# Reading the interface between a minibinder and a DUF1993 protein

The starting design is a 65-residue minibinder with three helices, modelled against a DUF1993 domain-containing protein from Pseudomonadota.

Starting design: RDFAADYSDEELAALARETIGAMESELRFGRFMLPGYRAAVERRLALHREKLAEGDYSLIIDQME

Target: MSLSMYSASVPVFRKMLGSLAAVLEKAETHALERKIEPAALLQARLFPDMFPLIKQVQIATDFAKGASARLAGADAPRYEDNEQTFAELQQRITKTLGYIETLAQEAIDASGERPVTHGAGERARHFERGDDYLTGFVLPNFMFHVTTAYAILRHNGVPLGKRDFLGIS

The predicted pose of the binder on its target:
Amino acid sequence: MSLSMYSASVPVFRKMLGSLAAVLEKAETHALERKIEPAALLQARLFPDMFPLIKQVQIATDFAKGASARLAGADAPRYEDNEQTFAELQQRITKTLGYIETLAQEAIDASGERPVTHGAGERARHFERGDDYLTGFVLPNFMFHVTTAYAILRHNGVPLGKRDFLGIS
Amino acid sequence: RDFAADYSDEELAALARETIGAMESELRFGRFMLPGYRAAVERRLALHREKLAEGDYSLIIDQME
Repeated sequence: MSLSMYSASVPVFRKMLGSLAAVLEKAETHALERKIEPAALLQARLFPDMFPLIKQVQIATDFAKGASARLAGADAPRYEDNEQTFAELQQRITKTLGYIETLAQEAIDASGERPVTHGAGERARHFERGDDYLTGFVLPNFMFHVTTAYAILRHNGVPLGKRDFLGIS
Repeated sequence: RDFAADYSDEELAALARETIGAMESELRFGRFMLPGYRAAVERRLALHREKLAEGDYSLIIDQME
């Protein structure tokens, strides 16, 4: 597949959110086997002023959801940030994947030269081009949060490796 | 949510208080292997408290985007 606005967005989000779901499953299994309270992993942070695992996953899914919607010219559904369990995080990932798969490839492919506004009001961010928005802002942020979620778990002894992050069996 | 744009000031303040609580817990119960780690947590805690008191949520917003 050649590089396009679509091929650099939805399929990338799909692959990496799929990997994140598998990483979270291993983390939950690890907690059960080692008798670790799930909340201890879910609320873990690398440094104590960094966001915990739950928040890292929420933000990663929000980047995938919100960016795909804006590139497609659609309004994303709003999700509450109320997860407290691994199962609820899995449900959030599933909902996010289900939503972004509904977006038209043609609409996303048309977004490369179109201005994008992210948010509303005083904190809104404006990008002159969708391709710069995707490559310079969205993808770095999305990968940051997926990587941080991986790192929190790996740092706490969950048996994960680079292959889990990359989604390679 | 859609970055900080979807958060009210009250919600950002709540996240700031949660973050402050995590640093307080680390100082009370944490194990410090790295020299200077406790001092680093103390410096960040002081900064977060100052920013929250000023109604400046930049330290929280910077973690979202």

The binder's helices gather around the target loop running from Arg45 to Phe51, where binder Arg44 and His48 engage target Asp49. The binder's N-terminal loop reaches a second patch, setting its Phe3 among the target's aromatic residues while its Tyr7 hydrogen-bonds to target Lys55 and Asp81.

Every effect comes from comparing predicted interfaces, so structures and outcomes alike are computed rather than measured. Each candidate is made from the running best, initially the starting design.

## 1. M33L

Is predicted binding lost with M33L?

No, the prediction improves, and this candidate becomes the running best. Binder position 33 lies in a loop, where neither methionine nor leucine keeps steady contact with the target. Elsewhere, binder Arg1 gains a backbone-to-backbone hydrogen bond with target Tyr79, but nothing at the changed position explains the benefit.

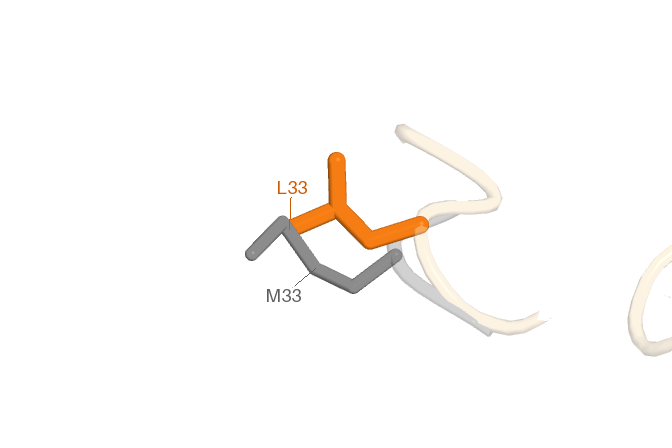
M33L, with the old side chain gray and the new one orange; target residues, blue in close-ups, are too distant to appear here. Only one of the repeated predictions is pictured each time, with dashes for its possible hydrogen bonds; the description keeps to bonds found in a majority of the models.

## 2. A5S and M23L

Would A5S with M23L be expected to disrupt binding?

No, the pair enhances predicted binding, and both changes are carried forward. In the binder's N-terminal loop, Ala5 rests against target Gly119, whereas serine brings a hydroxyl and hydrogen-bonds to the backbone of target Ala120. In helix 1, binder Leu23 keeps methionine's contacts with target Pro48 and Asp49, using a less flexible side chain. Either change could help, and neither is tested alone.

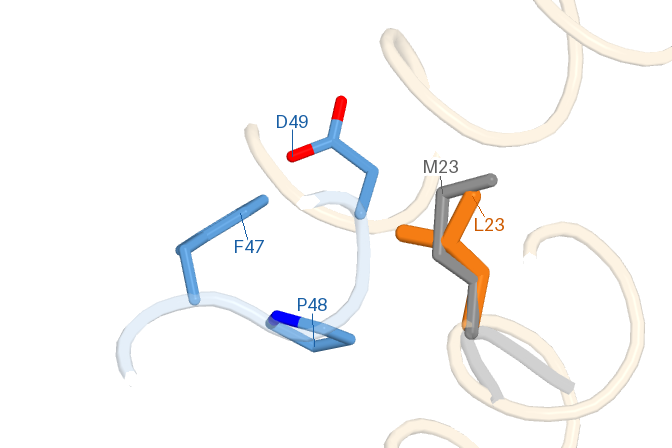
M23L beside target Phe47, Pro48 and Asp49.

## 3. R43E

If we introduce R43E, should we expect the binder to improve?

No, expect no meaningful difference, so the running best keeps Arg43. This helix 2 position has no lasting target contact with either side chain, which probably explains why reversing its charge matters so little.

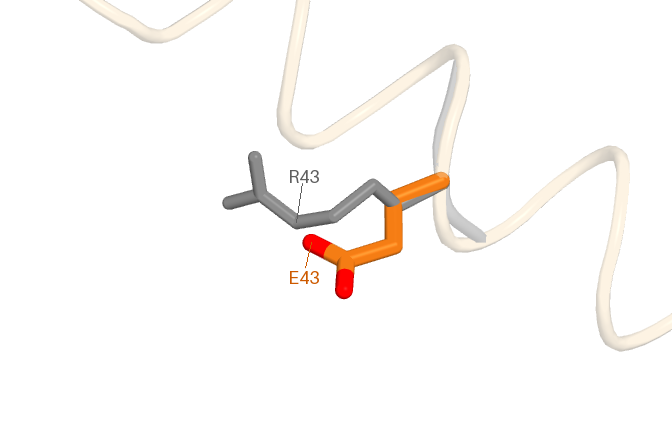
R43E, with no target residue near enough to draw.

## 4. L15K and E18V

Compare the candidate carrying L15K and E18V with the running best: which is predicted to bind more tightly?

The running best, by a wide margin, and the pair is dropped. Before these helix 1 changes, binder Leu15 lies against target Lys55 and binder Glu18 grazes target Arg45. Afterwards the binder cannot be placed with confidence. Putting lysine beside lysine may cause repulsion, and valine both removes a negative charge near arginine and suits a helix less well, but their effects cannot be separated.

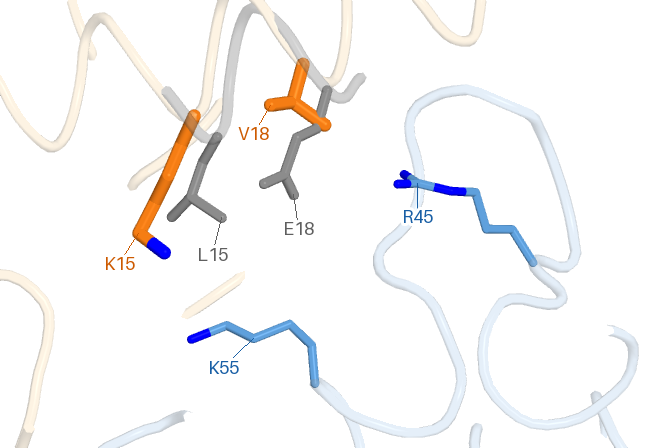
L15K and E18V with target Arg45 and Lys55.

## 5. A22E

Is modelled binding lost with A22E?

Yes, it declines sharply in the prediction, and alanine stays. Binder Ala22, in helix 1, tucks against target Arg45 and Pro48, while the glutamate candidate has no reliable placement on the target. An acid near arginine may look attractive, but the space probably cannot accommodate a longer, charged side chain.

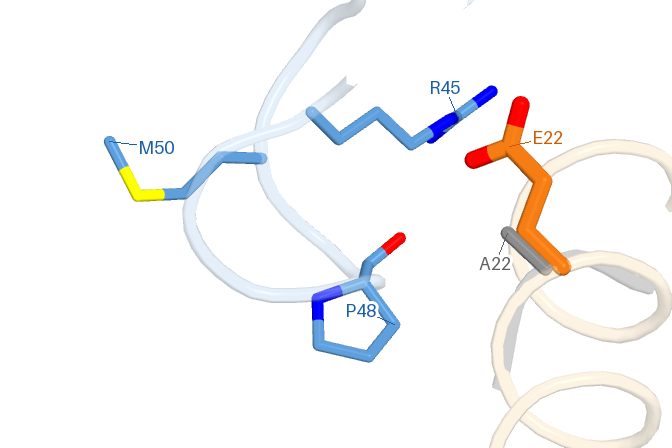
A22E laid onto the earlier design's pose, with target Arg45, Pro48 and Met50.

## 6. R1K

Would R1K disrupt predicted binding to the target?

No, modelled binding looks undisturbed, and the running best stands. Binder Arg1 forms a salt bridge with target Asp81 and backbone hydrogen bonds to target Asp62, Lys65, Tyr79 and Asp81. Lysine retains the Tyr79 bond and leans against Asp81. The other bonds thus appear dispensable at this end of the chain.

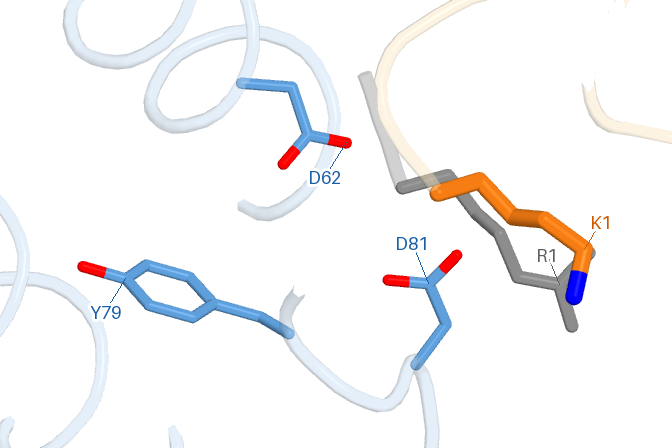
R1K among target Asp62, Tyr79 and Asp81.

## 7. A39Q

Should we expect the binder to improve with A39Q?

No, expect much the same binding, so the change is not kept. Neither alanine nor glutamine at this helix 2 position engages the target steadily. Binder Arg1 gains a salt bridge with target Glu80 and loses its bond to target Lys65, with no evident net effect.

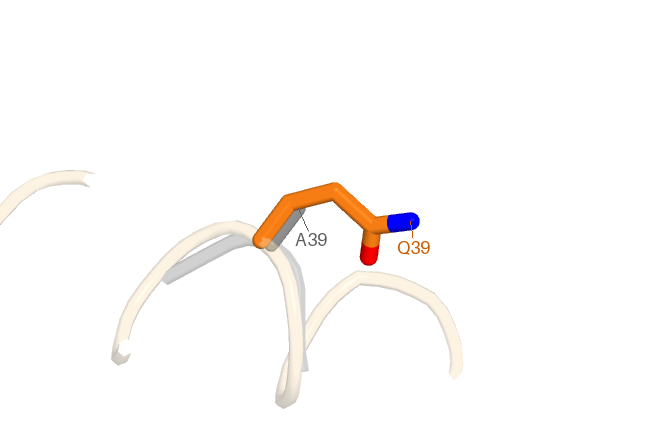
A39Q, with no target residue within drawing range.

## 8. R44M

Between the R44M candidate and the running best, which has the tighter computed binding?

The running best is far ahead and keeps Arg44. From helix 2, this arginine lies along target Phe47 and forms a salt bridge with target Asp49. Methionine preserves the contact with the ring but loses the aspartate altogether. This suggests that hydrophobic contact is not enough here and that the charge pairing is central to the interface.

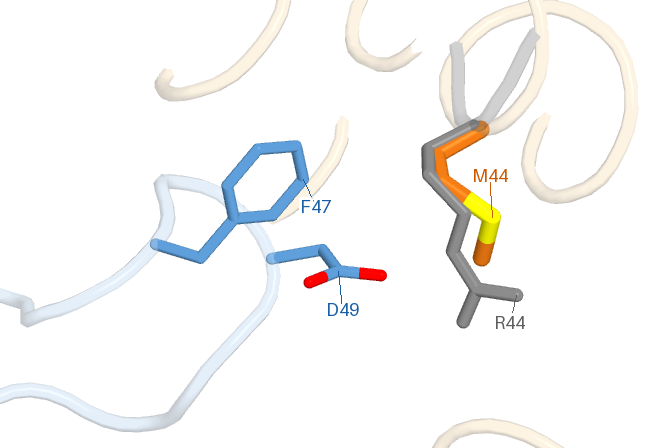
R44M next to target Phe47 and Asp49.

## 9. S5D and A22D

Is predicted binding lost with S5D and A22D together?

Yes, it is predicted to fall steeply, and neither change is retained. Binder Asp5 trades serine's hydrogen bond to target Ala120 for a salt bridge with target Arg70 and contact with Gly119. Binder Asp22 pairs with target Arg45 but gives up alanine's contact with Pro48. New salt bridges evidently guarantee nothing. The A22E result casts suspicion on position 22, although S5D may contribute.

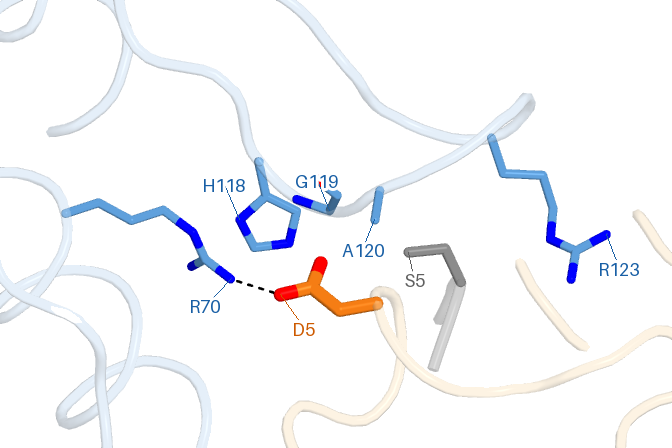
S5D with target Arg70, His118, Gly119, Ala120 and Arg123.

## 10. Q63E and E65Q

Would Q63E with E65Q disrupt modelled binding?

No, the prediction holds level, and the running best is unchanged. In helix 3, binder Glu63 still touches target Phe51 but loses Met50, along with glutamine's hydrogen bonds to the backbone of target Asp49 and Phe51. At the C-terminus, binder Gln65 stays against target Phe137 without glutamate's salt bridge to target Arg125. These polar contacts seem expendable, unless the changes offset each other.

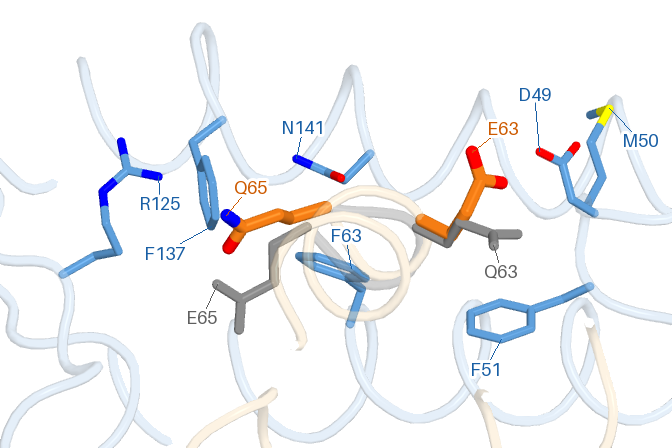
Q63E and E65Q with target residues including Asp49, Phe51, Arg125 and Phe137.

## 11. L59V

If we introduce L59V, should we expect tighter binding?

Yes, improvement is expected, and Val59 joins the running best. Neither side chain at this helix 3 position holds a steady target contact. The differences appear in the N-terminal loop, where binder Arg1 gains contact with target Arg78 and loses its bond to Lys65, while binder Phe3 leaves target Gly119 and meets Phe63 and Gly66. The smaller valine may alter how the binder settles, but any such link is indirect.

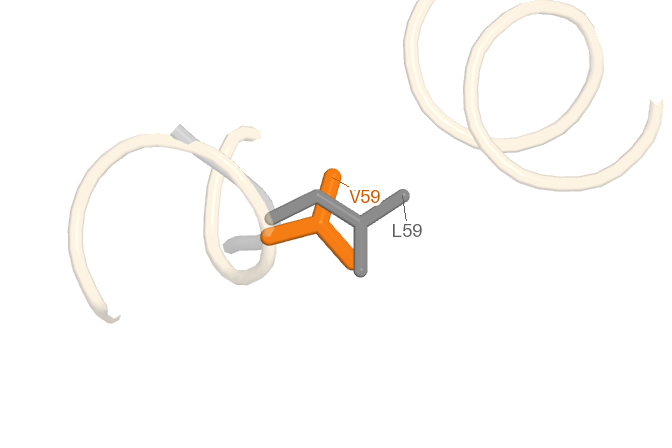
L59V, with no target residue close enough to show.

## 12. Q63L

Compare the Q63L candidate with the running best: which is expected to bind more tightly?

Neither; they look equivalent, and the binder keeps Gln63. Leucine cannot reproduce glutamine's hydrogen bonds to the backbone of target Asp49 and Phe51, but it rests against those same residues. Every side chain tried here touches Phe51, so covering that surface may matter more than hydrogen bonding.

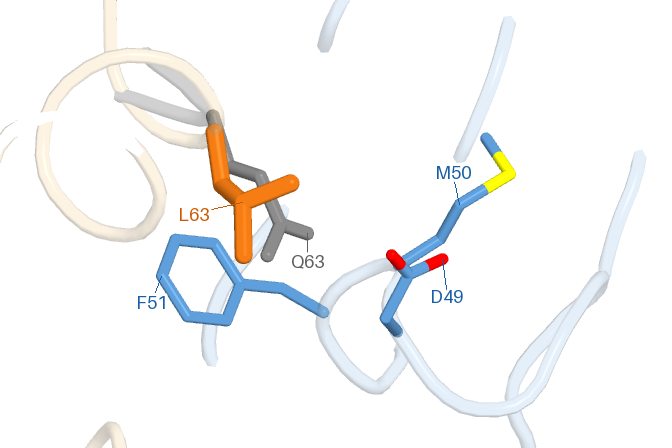
Q63L beside target Asp49, Met50 and Phe51.

## 13. Y37I

Is computed binding lost with Y37I?

No, it is predicted to be preserved, though with no gain to carry forward. Binder Tyr37, in helix 2, lies against target Phe47. Isoleucine hardly reaches that ring, and binder Arg44 also loses contact with it. Extensive coverage of Phe47 therefore seems unnecessary.

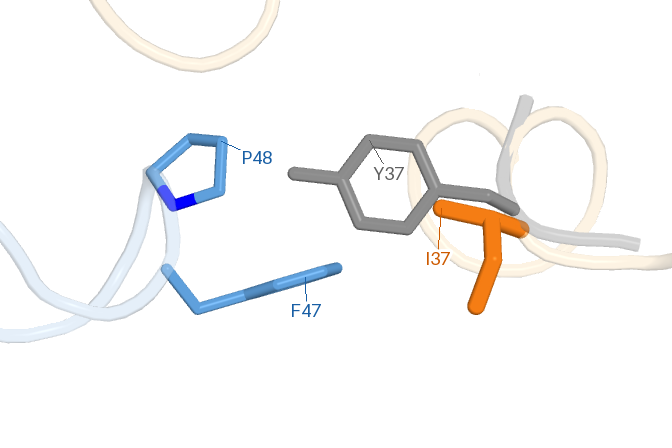
Y37I near target Phe47 and Pro48.

## 14. A40Y

Would A40Y be predicted to disrupt binding?

No, modelled binding is about the same, and alanine remains. Binder Ala40, in helix 2, only brushes target Phe47, whereas tyrosine makes full contact. Read alongside Y37I, this suggests that the interface is fairly indifferent to adding or removing bulk around that ring.

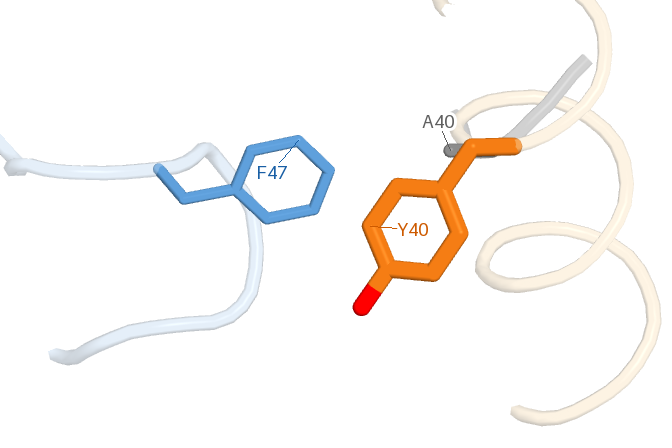
A40Y alongside target Phe47.

## 15. L12H

Should we expect L12H to improve the binder?

No, expect a large decline, so leucine is kept. Binder Leu12, in helix 1, makes only glancing contact with target Arg123, and histidine has no steady target partner. Yet the N-terminal loop suffers: binder Asp2 loses its salt bridge with target Arg70, and binder Phe3 and Ser5 lose target Gly66 and Arg123, respectively. Leucine may support the fold that positions this loop, a job less suited to a polar ring.

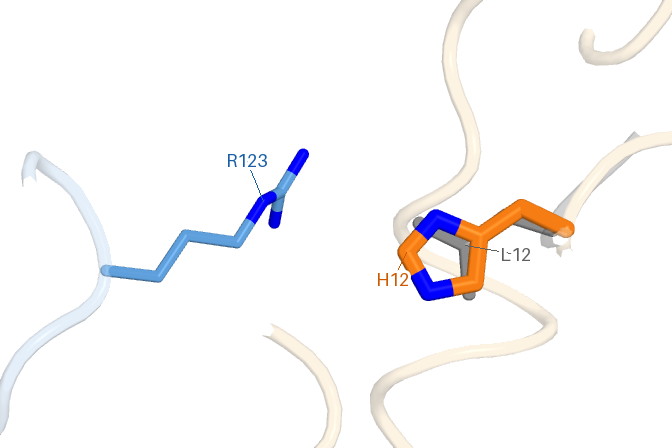
L12H with target Arg123.

## 16. L23I

Which is predicted to hold the target more tightly, the L23I candidate or the running best?

The running best, by a long way, and it retains Leu23. Both isomers touch target Pro48 and Asp49, so those contacts do not explain the gap. With isoleucine, however, binder Ala22, Ser5 and Asp6 lose close contact with target Pro48, Arg123 and Arg78, respectively. Unlike methionine and leucine, isoleucine branches next to the backbone, which may shift the seating of helix 1.

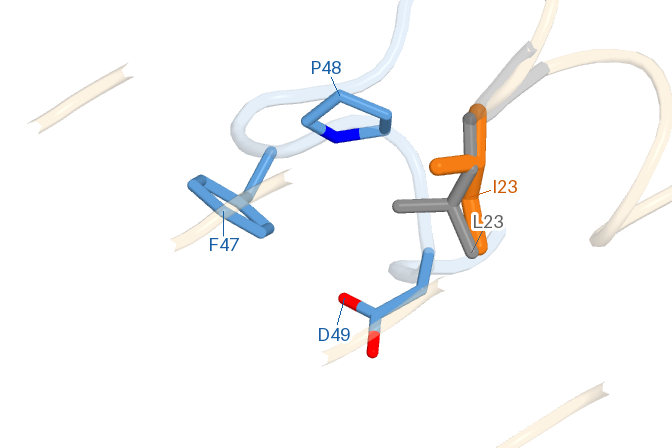
L23I beside target Phe47, Pro48 and Asp49.

## 17. F3Y

Is predicted binding lost with F3Y?

Yes, it is expected to decline, and the change is discarded. Binder Phe3 nestles among target Phe63, Gly66, Arg70 and His118. Tyrosine keeps Arg70 and His118 but exchanges Phe63 and Gly66 for Gly119, while binder Met64 loses its contacts with target Ile59 and His145. The added hydroxyl probably fits poorly and displaces the ring.

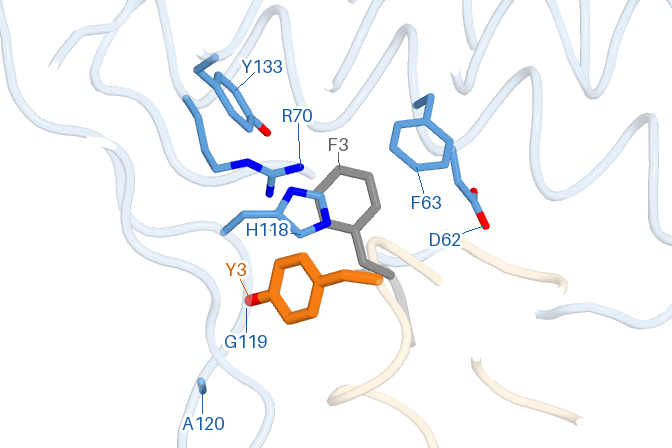
F3Y amid target residues including Phe63, Arg70, His118 and Gly119.

## 18. E65Y

Would E65Y disrupt computed binding to the target?

Yes, predicted binding weakens, and the binder keeps Glu65. Tyrosine maintains contact with target Phe137 and adds a backbone hydrogen bond to target His145, but forfeits the salt bridge with target Arg125. Losing that bridge is tolerated in the candidate containing E65Q, so the ring's bulk is a likelier cause. Consistent with a wider disturbance, binder Phe3 moves away from target Phe63 and Gly66.

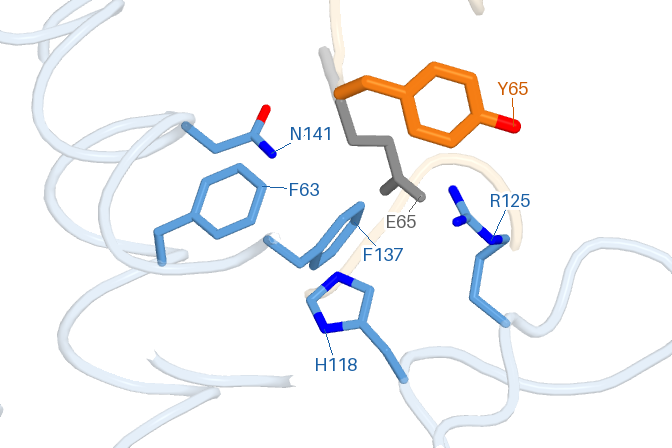
E65Y with target Phe63, His118, Arg125, Phe137 and Asn141.

## 19. Y7F

If we introduce Y7F, should we expect the binder to improve?

No, expect a severe decline, so tyrosine stays. In the N-terminal loop, binder Tyr7 hydrogen-bonds to target Lys55 and Asp81. Phenylalanine loses those bonds and merely skims target Asp81 and Arg123. Since only the hydroxyl is removed, it very likely anchors the loop between these charged residues.

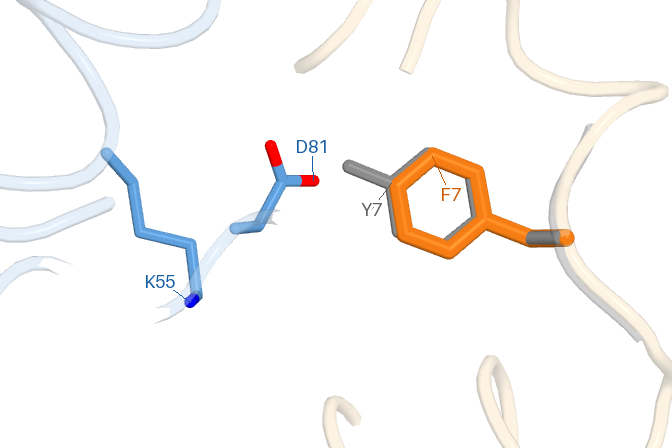
Y7F with target Lys55 and Asp81.

## The resulting design

The best design overall is candidate 11, which carries A5S, M23L, M33L and L59V. Its interface is modelled with confidence, and its predicted binding is far better than that of the starting design.

Final sequence: RDFASDYSDEELAALARETIGALESELRFGRFLLPGYRAAVERRLALHREKLAEGDYSVIIDQME

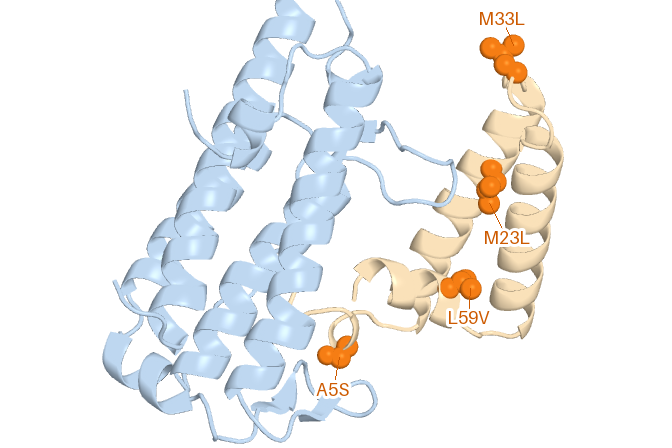
The whole final complex, with the target pale blue, the binder pale orange and side chains that differ from the start as orange spheres.

## What this target wants from a binder

The predictions favor precise polar anchors: arginine at binder position 44 to pair with target Asp49, and tyrosine at position 7 to bridge target Lys55 and Asp81. They also favor closely fitted nonpolar side chains, with binder Phe3 against target Phe63 and Gly66, binder Ala22 and Leu23 against target Pro48, and binder Leu12 in an apparent supporting role. Binder Ser5 and Leu23 are favored as a pair, while Leu33 and Val59 help without steady target contact.

Binder positions 1, 37, 39, 40, 43 and 63 tolerate the changes tried, with no predicted gain. The changes to avoid in the binder are removing the charge at 44 or the hydroxyl at 7, placing an acid at 22, and introducing isoleucine at 23, histidine at 12, or L15K together with E18V. Tyrosine at 3 or 65 is also disfavored, though less severely.